The target is a response regulatory domain-containing protein from an unclassified Halobacteriovorax, and the sequence used here may be just one domain of it.

Target sequence: MKFSGKMVLVVDDDERFIRLMKLYLEELDLIVESCESLKETYEVLDTYSPDLVLLDLNMTNEFGGEFLVLRNENKKLKKIPVCICSANQDYMIAKTVIDLGVNDYIVKPVEKDLLLKKVSKILKRSEV

Its site combines a loop with two helical stretches, presenting a hydrophobic patch edged by polar and acidic side chains. Against it sits a helical minibinder of 64 residues.

Starting binder: QKEEKNIENLINFLKRILNRYLKKIEDEDDRKFLEDLLKAVEENPGISMEELLEIFKEFIKRFQ

Predicted starting complex, target first:
């Protein structure tokens, strides 16, 4: 299934992970943009609204879950689906942030078919 | 060491968000609640990830 014209924003400071996500998500005909910090993410979100955010919880110098708190305070941003994409050792953190209203969770390292399946499911639901 | 960095990032986040809410919240009971959470973060130099996440959960329950 193709999602031409839909956009995914990858929020992660790992350039190798970003490149991998761009490669995998191209199979769905998605536009993929990336941000390496929350500051950059807020600047980008002032400009456009992605159809999905892939969010890393533990970036080198900041807690990515902060995005979820601020998103929930903003009526426009709250509509944007979020999928957490984080390492297995972050399980307790992921379990806590799920209460902030995330759409799904993927454990790194990311398996392509699982990623495409989960992303497709989220994007199908938001087509109403 | 990775755990210590994650703890440090979560401490910094909680300080920021609790202080941000204290600047905009006028309700005295809500302000006292926020002040108690902030003290729990600031006055516990050996705070664990579990303790930090419990503080975060209390914030979520009340303000999110």
């Amino acid at each position: 299934m193709k999602f031409s014209g839909k956009m995914v924003l990858v929020v992660d400071d790992d350039e190798r992970f970003i490149r991998l996500m761009k490669l995998y998500l191209e199979e769905l005909d998605l536009i993929v943009e990336s941000c390496e910090s929350l500051k950059e993410t807020y600047e980008v979100l002032d400009t456009y609204s992605p159809d999905l955010v892939l969010l890393d919880l533990n970036m080198t110098n900041e807690f990515g879950g902060e995005f979820l708190v601020l998103r929930n305070e903003n009526k426009k941003l709250k509509k944007i689906p979020v999928c957490i994409c984080s390492a297995n050792q972050d399980y307790m953190i992921a379990k806590t942030v799920i209460d902030l209203g995330v759409n799904d969770y993927i454990v790194k390292p990311v398996e392509k078919d699982l990623l495409l399946k989960k992303v497709s499911k989220i994007l199908k639901r938001s087509e109403v | 060491q990775k755990e210590e960095k994650n703890i440090e990032n979560l401490i910094n986040f909680l300080k920021r968000i609790l202080n941000r809410y204290l600047k905009k919240i006028e309700d005295e009971d809500d302000r006292k609640f926020l002040e108690d959470l902030l003290k729990a973060v600031e006055e516990n130099p050996g705070i664990s990830m579990e303790e930090l996440l419990e503080i975060f959960k209390e914030f979520i329950k009340r303000f999110q």

The binder's first helix runs along target loop residues N58 to F63 and on to E66, V69 and E73. Its third helix covers the target's M92, I93, T96 and L100, and shares F63 and V69 with the first. Nothing here rests on measured binding; every structure and every effect is a prediction. Each step mutates the binder and compares the result with the running best.

We begin with K57R, in the third helix, where the lysine rests against target T96. If you make this mutation, predicted binding goes up. The arginine keeps that packing and adds a hydrogen bond to T96, plausibly because its guanidinium group offers more donors and a longer reach. This becomes the running best.

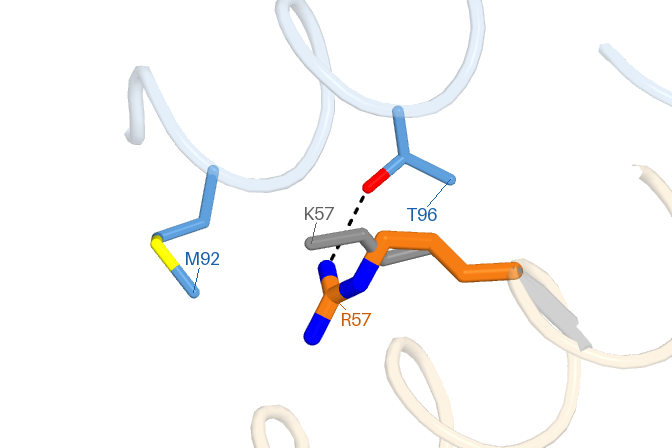
K57R near target M92 and T96, with the old side chain in gray, the new one in orange and target residues in blue. Here and below, any dashes link polar atoms that lie close in one sampled model; the text follows the consensus of the predictions, so the two can differ.

The next step combines K5R, L10M and Q64M. In the first helix, binder K5 hydrogen-bonds to target N61, and L10 lies against target F63; at the chain's end, Q64 hydrogen-bonds to target N72 and touches L100. The predicted verdict on this trio is a probable improvement. R5 now bonds to the backbone of target T60, M10 stays on F63, and M64 trades its hydrogen bond for packing across V69, N72, E73 and L100. That wider coverage may help, but no mutation can be credited alone. All three join K57R in the running best.

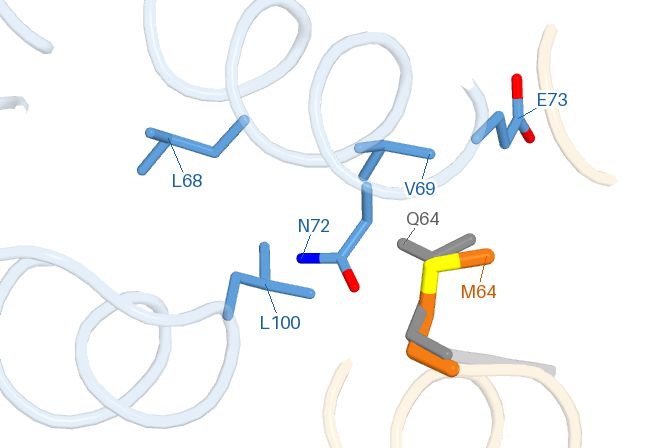
Q64M among target L68, V69, N72, E73 and L100.

Now take L22I, at a first-helix position with no stable contact to the target. Per the model, it probably leaves recognition intact. The isoleucine makes no contact either, so this conservative swap seems to go unnoticed. It is not kept.

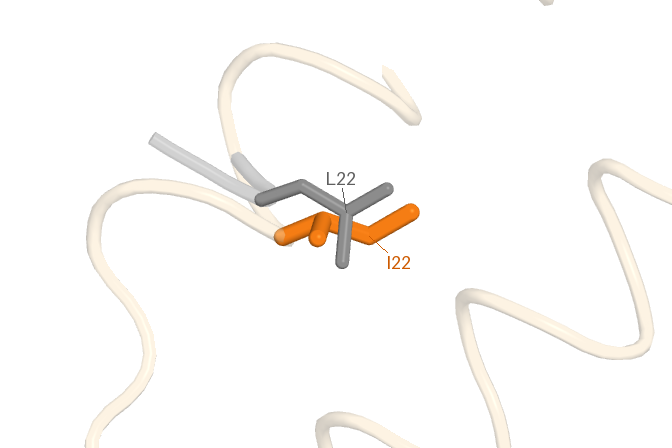
L22I, with no target residue near enough to draw.

Consider R5M, F13Y and L53Q together. Binder R5 holds the backbone of target T60, F13 lies on target F63, E66 and V69, and L53 covers M92, I93 and T96. Make these mutations and predicted binding drops sharply. The model finds no reliable placement for the binder, so there are no new contacts to read. Putting polar groups into two hydrophobic contacts is a plausible cause, as is losing the arginine's hydrogen bond. The running best stands.

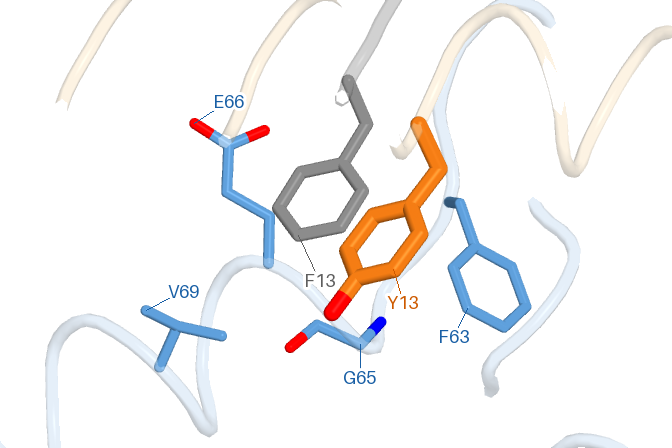
F13Y beside target F63, G65, E66 and V69.

Next come M10D, R20K and R57N. Binder M10 touches target F63, R20 forms a salt bridge with target E73, and R57 bonds to T96. The forecast is a probable impairment, and a large one. The binding geometry becomes uncertain. An aspartate against an aromatic ring would be costly to strip of water, and the other two replacements shorten side chains that reach polar partners. We cannot separate these effects, and none of the mutations is kept.

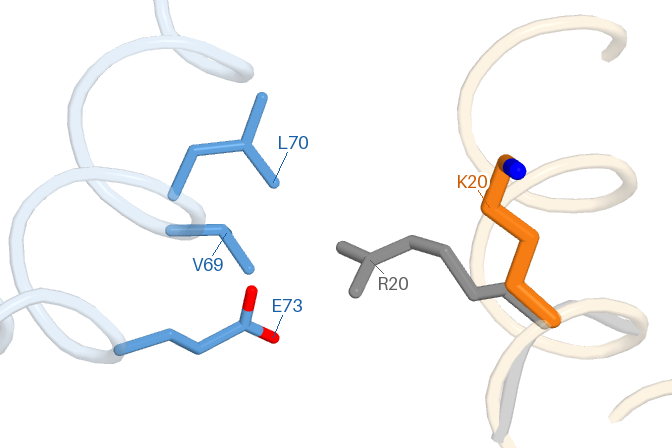
R20K near target V69, L70 and E73, with the variant laid onto the earlier design's pose.

N6D alters a first-helix asparagine that leans on target N58. According to the model, recognition is probably unchanged. The aspartate gains a hydrogen bond to N58 but also brings a negative charge close to target D90, and the two effects may cancel. The running best keeps its asparagine.

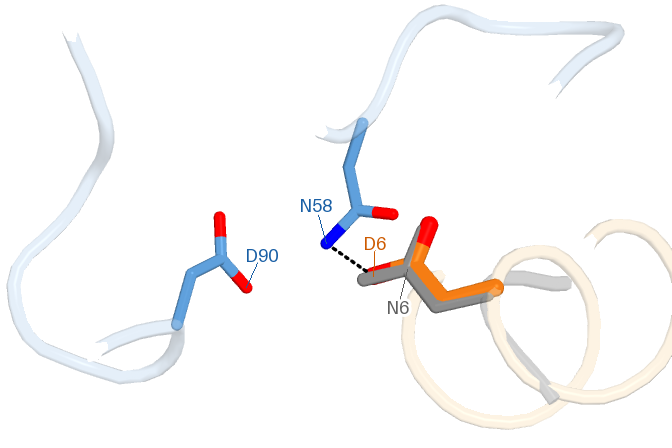
N6D next to target N58 and D90.

The following step makes R5Q, N6Q and F56Y. Binder R5 and N6 meet target T60 and N58, while F56, in the third helix, sits among target F63, V69, T96 and V97. With these mutations, predicted binding falls a long way. Q5 only grazes the loop, and Q6 stays on N58. Y56 bonds to the backbone of target G65 and packs against F63 and I93, giving up V69, T96 and V97. Binder F59 gains contact with V69, but F13, M49 and L53 each lose a hydrophobic partner. The hydroxyl may be pulling the ring out of place, though this step does not isolate it. The variant is dropped.

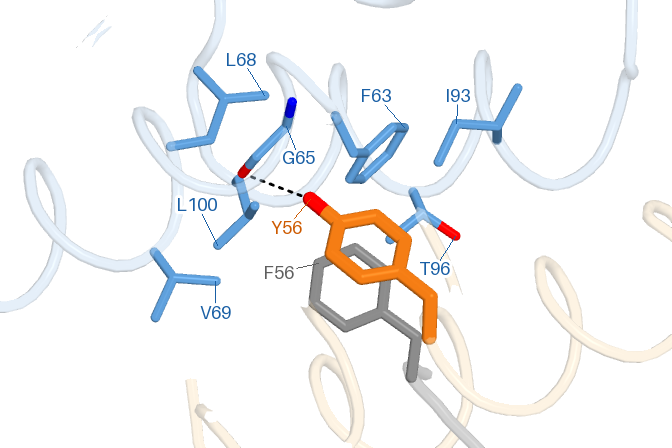
F56Y surrounded by target F63, G65, L68, V69, I93, T96 and L100.

I7T changes a first-helix residue that has no lasting contact with the target. The prediction here is a probable wash. Threonine also stays clear of the target, which likely explains why its added polarity matters so little. We keep the isoleucine.

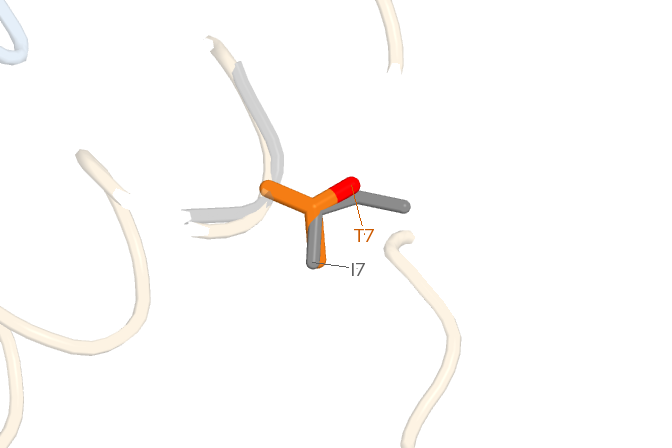
I7T, with no target residue within drawing range.

Now combine R5P, N9E and L53N. Binder R5 bonds to the backbone of target T60, N9 bonds to the backbones of target M59 and T60 while touching N61 and E62, and L53 rests on M92, I93 and T96. The model says recognition is probably severely impaired, and it gives no dependable complex. Each mutation is suspect: proline can disturb a helix, glutamate lacks asparagine's donor group and would sit near target E62, and asparagine is a poor match for hydrophobic neighbors. The running best is unchanged.

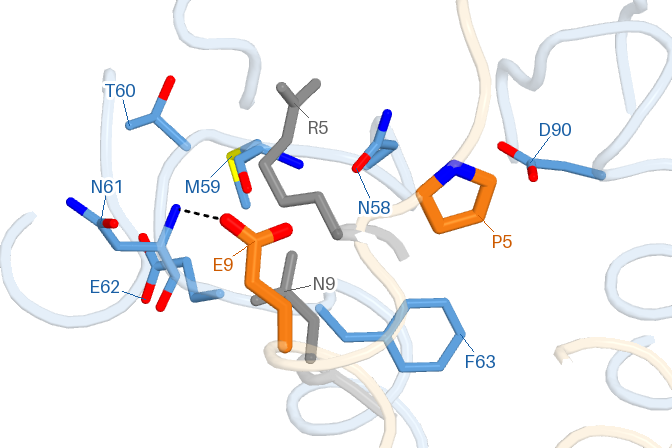
N9E and R5P along target N58 to F63, with D90 also drawn.

Then we try R16K, K24L and F56V. Binder R16 pairs with target E66, K24 just brushes target E73, and F56 spans F63, V69, T96 and V97. Make this set and expected binding goes far down. K16 preserves the salt bridge, and L24 loses what was only a marginal contact. V56, however, reaches only T96. The lost aromatic packing is the likeliest cause, although the valine is not tested alone. We discard the set.

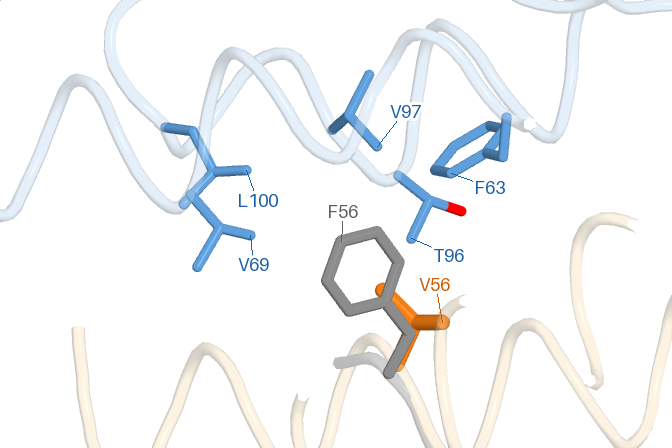
F56V facing target F63, V69, T96, V97 and L100.

Another step joins R20K, F56Y and F59W. Binder R20 bridges to target E73, F56 fills the hydrophobic patch, and binder F59 lightly touches target V69. The computed outcome is a probable impairment of large size. No trustworthy arrangement emerges. R20K and F56Y have each appeared in another poorly scoring combination, which casts suspicion on both, but the bulky tryptophan could also crowd the interface. Nothing is carried forward.

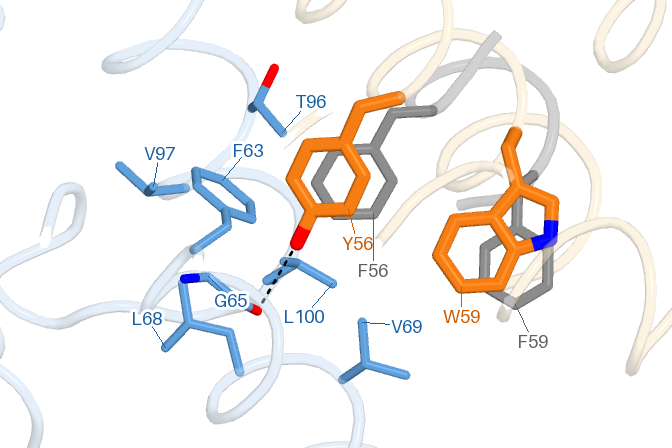
F56Y and F59W near target F63, G65, L68, V69, T96, V97 and L100.

K2R lies at the start of the first helix, where the lysine has no consistent partner on the target. Per the model, recognition probably stays as it is. The arginine makes only glancing contact with target Q89, apparently too little to matter. The lysine remains.

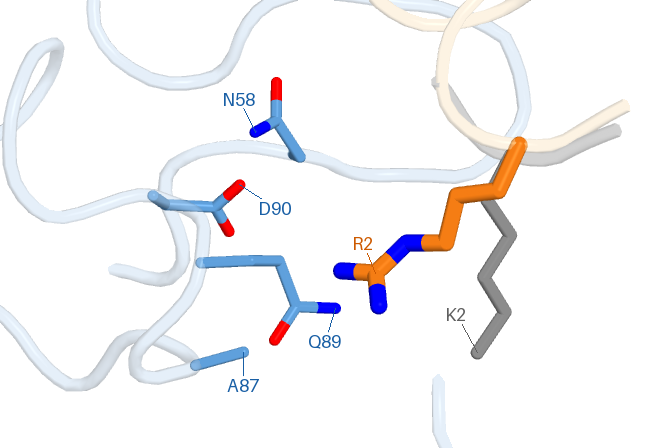
K2R near target N58, A87, Q89 and D90.

L53F, R57P and F59M all fall in the third helix. Binder L53 covers target M92, I93 and T96, R57 bonds to T96, and F59 skims V69. If you make these three, predicted binding drops steeply. The model cannot settle the binder on the target. Proline removes the hydrogen bond to T96 and probably distorts the helix, so we learn little about whether the other two mutations would be tolerated. The running best holds.

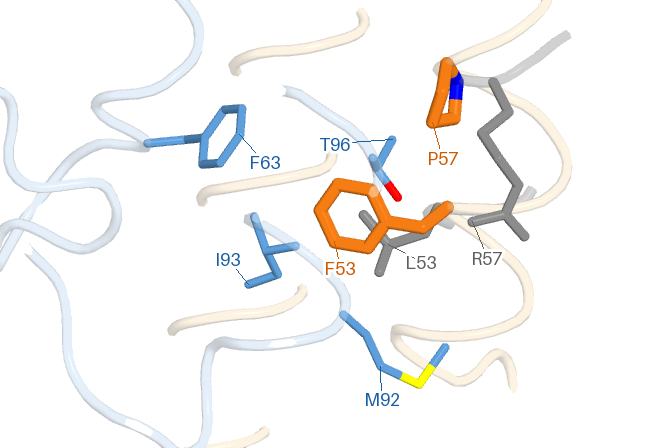
L53F and R57P near target F63, M92, I93 and T96, with the variant superimposed on the earlier design's pose.

R20H, on its own, replaces the first-helix arginine that forms a salt bridge with target E73. The prediction is a probable, and large, impairment. Histidine still hydrogen-bonds to E73, and binder K24 picks up a salt bridge to it, yet these evidently do not compensate. Histidine is shorter and mostly uncharged at neutral pH, which suggests that this position needs arginine's charge, its reach, or both. We keep R20.

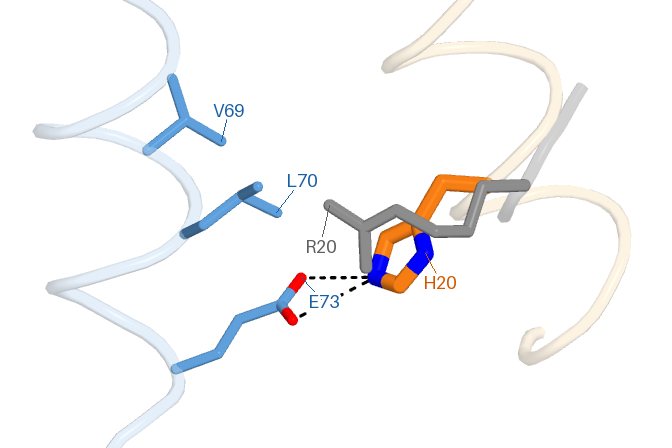
R20H beside target V69, L70 and E73.

N6H returns to the binder asparagine that touches target N58. In the model, it probably leaves recognition much the same. The histidine adds a hydrogen bond to N58, while binder R5 loses its bond to the backbone of target T60. One polar contact seems to be traded for another, and the mutation is not adopted.

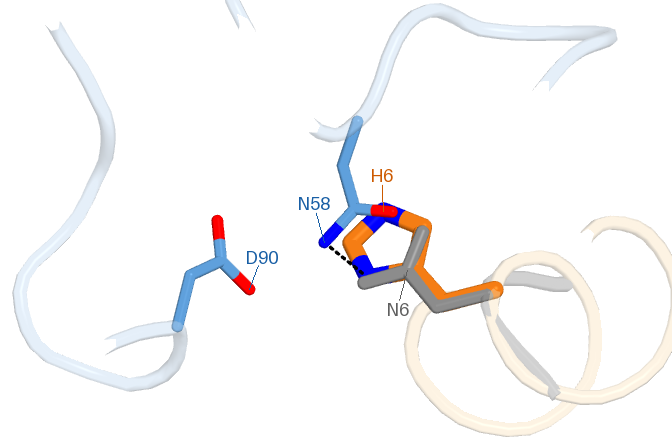
N6H next to target N58 and D90.

Now N6D is combined with R31K and E35K. Binder N6 touches target N58, while the other two positions lie in the second helix and make no regular contact with the target. Make all three and predicted binding stays put. D6 again bonds to N58 while sitting near the like charge of D90, and neither lysine engages the target. The result mirrors N6D alone, suggesting that the second-helix mutations contribute little. The running best stays.

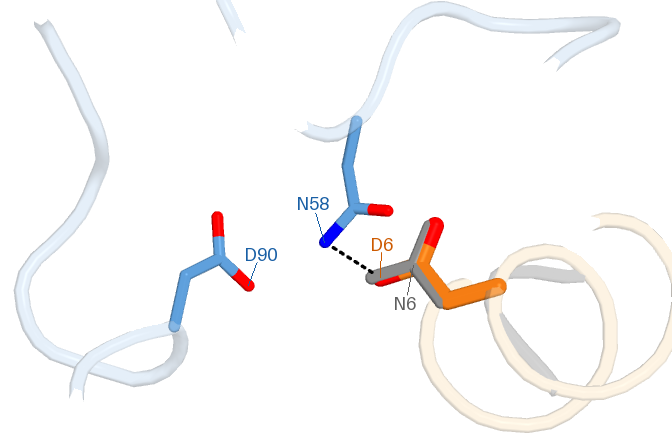
N6D, from the combined variant, with target N58 and D90.

R20Q puts a neutral amide in place of the binder arginine paired with target E73. Its predicted effect is a probable heavy impairment. The glutamine finds no stable partner, and distant packing is lost too: binder M49 from target I93, R57 from T96, and M64 from V69. Taken with R20H, this suggests that the salt bridge helps seat the whole binder. The mutation is set aside.

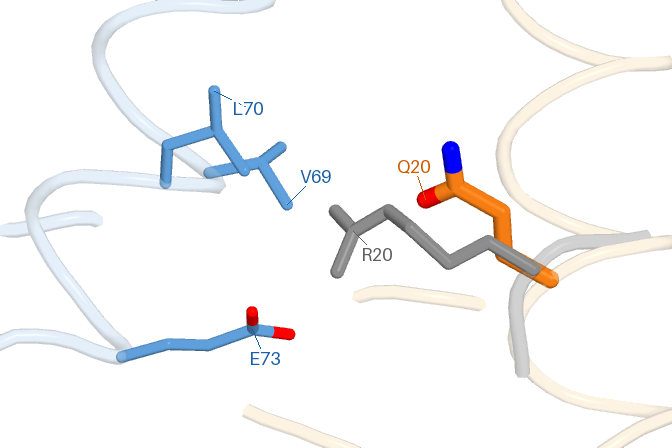
R20Q beside target V69, L70 and E73.

M10R changes the first-helix methionine that lies against target F63. Per the model, it probably impairs recognition badly, and no credible docking remains. The likely reason is that a charged group is hard to bury against this hydrophobic surface. The earlier combination containing M10D fits that reading, since it put the opposite charge here. The methionine stays.

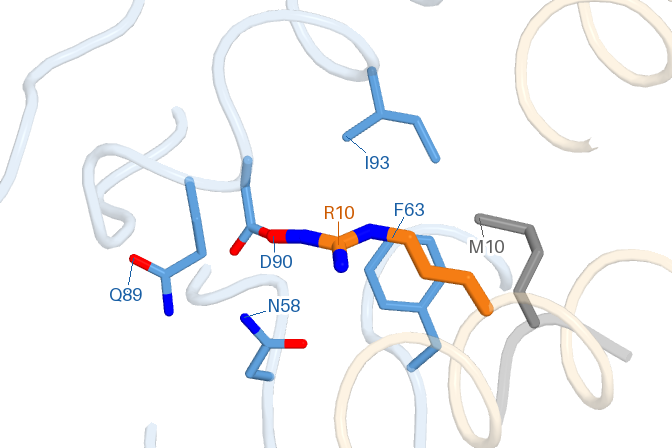
M10R near target N58, F63, Q89, D90 and I93.

The best design overall is therefore the one from the second step, carrying K5R, L10M, K57R and Q64M. It is predicted to bind better than the starting design, and its interface is modelled with confidence.

Final binder: QKEERNIENMINFLKRILNRYLKKIEDEDDRKFLEDLLKAVEENPGISMEELLEIFREFIKRFM

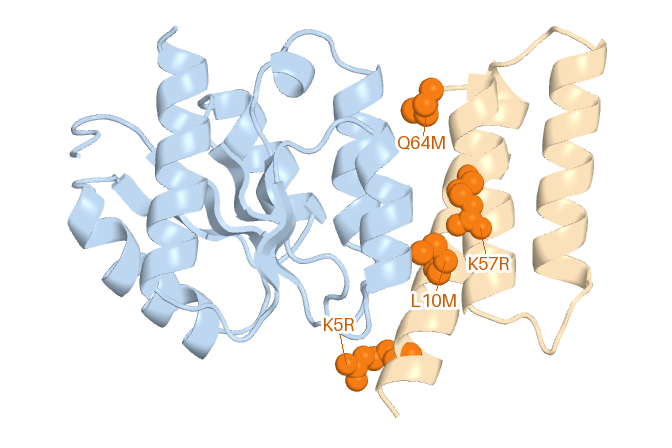
The final complex, with the target in pale blue, the binder in pale orange and the side chains that differ from the start as orange spheres.

What does this target want from a binder? The predictions favor a hydrophobic center over target F63, V69, I93, T96 and L100. The binder supplies it with methionine or leucine at 10, phenylalanines at 13 and 56, and leucine at 53, supported by I17, M49, I60 and M64. The evidence for 13, 53 and 56 comes only from combined mutations, so their individual needs are less certain.

Around that center, the predictions favor well-placed polar side chains. The clearest case is binder R20 against target E73, where neither histidine nor glutamine substitutes. Arginine is also preferred to lysine at binder position 57, facing target T96. In the best design, binder R16 pairs with target E66, Y21 bonds to E73, and R5 and N9 hold the backbone of the target loop.

Binder position 6 accepts aspartate or histidine, and the mutations tried at 2, 7, 22, 31 and 35 make little predicted difference. Above all, avoid removing R20 or placing a charge at 10. With less certainty, avoid prolines in the contacting helices, polar replacements in the hydrophobic center, and a small side chain at 56.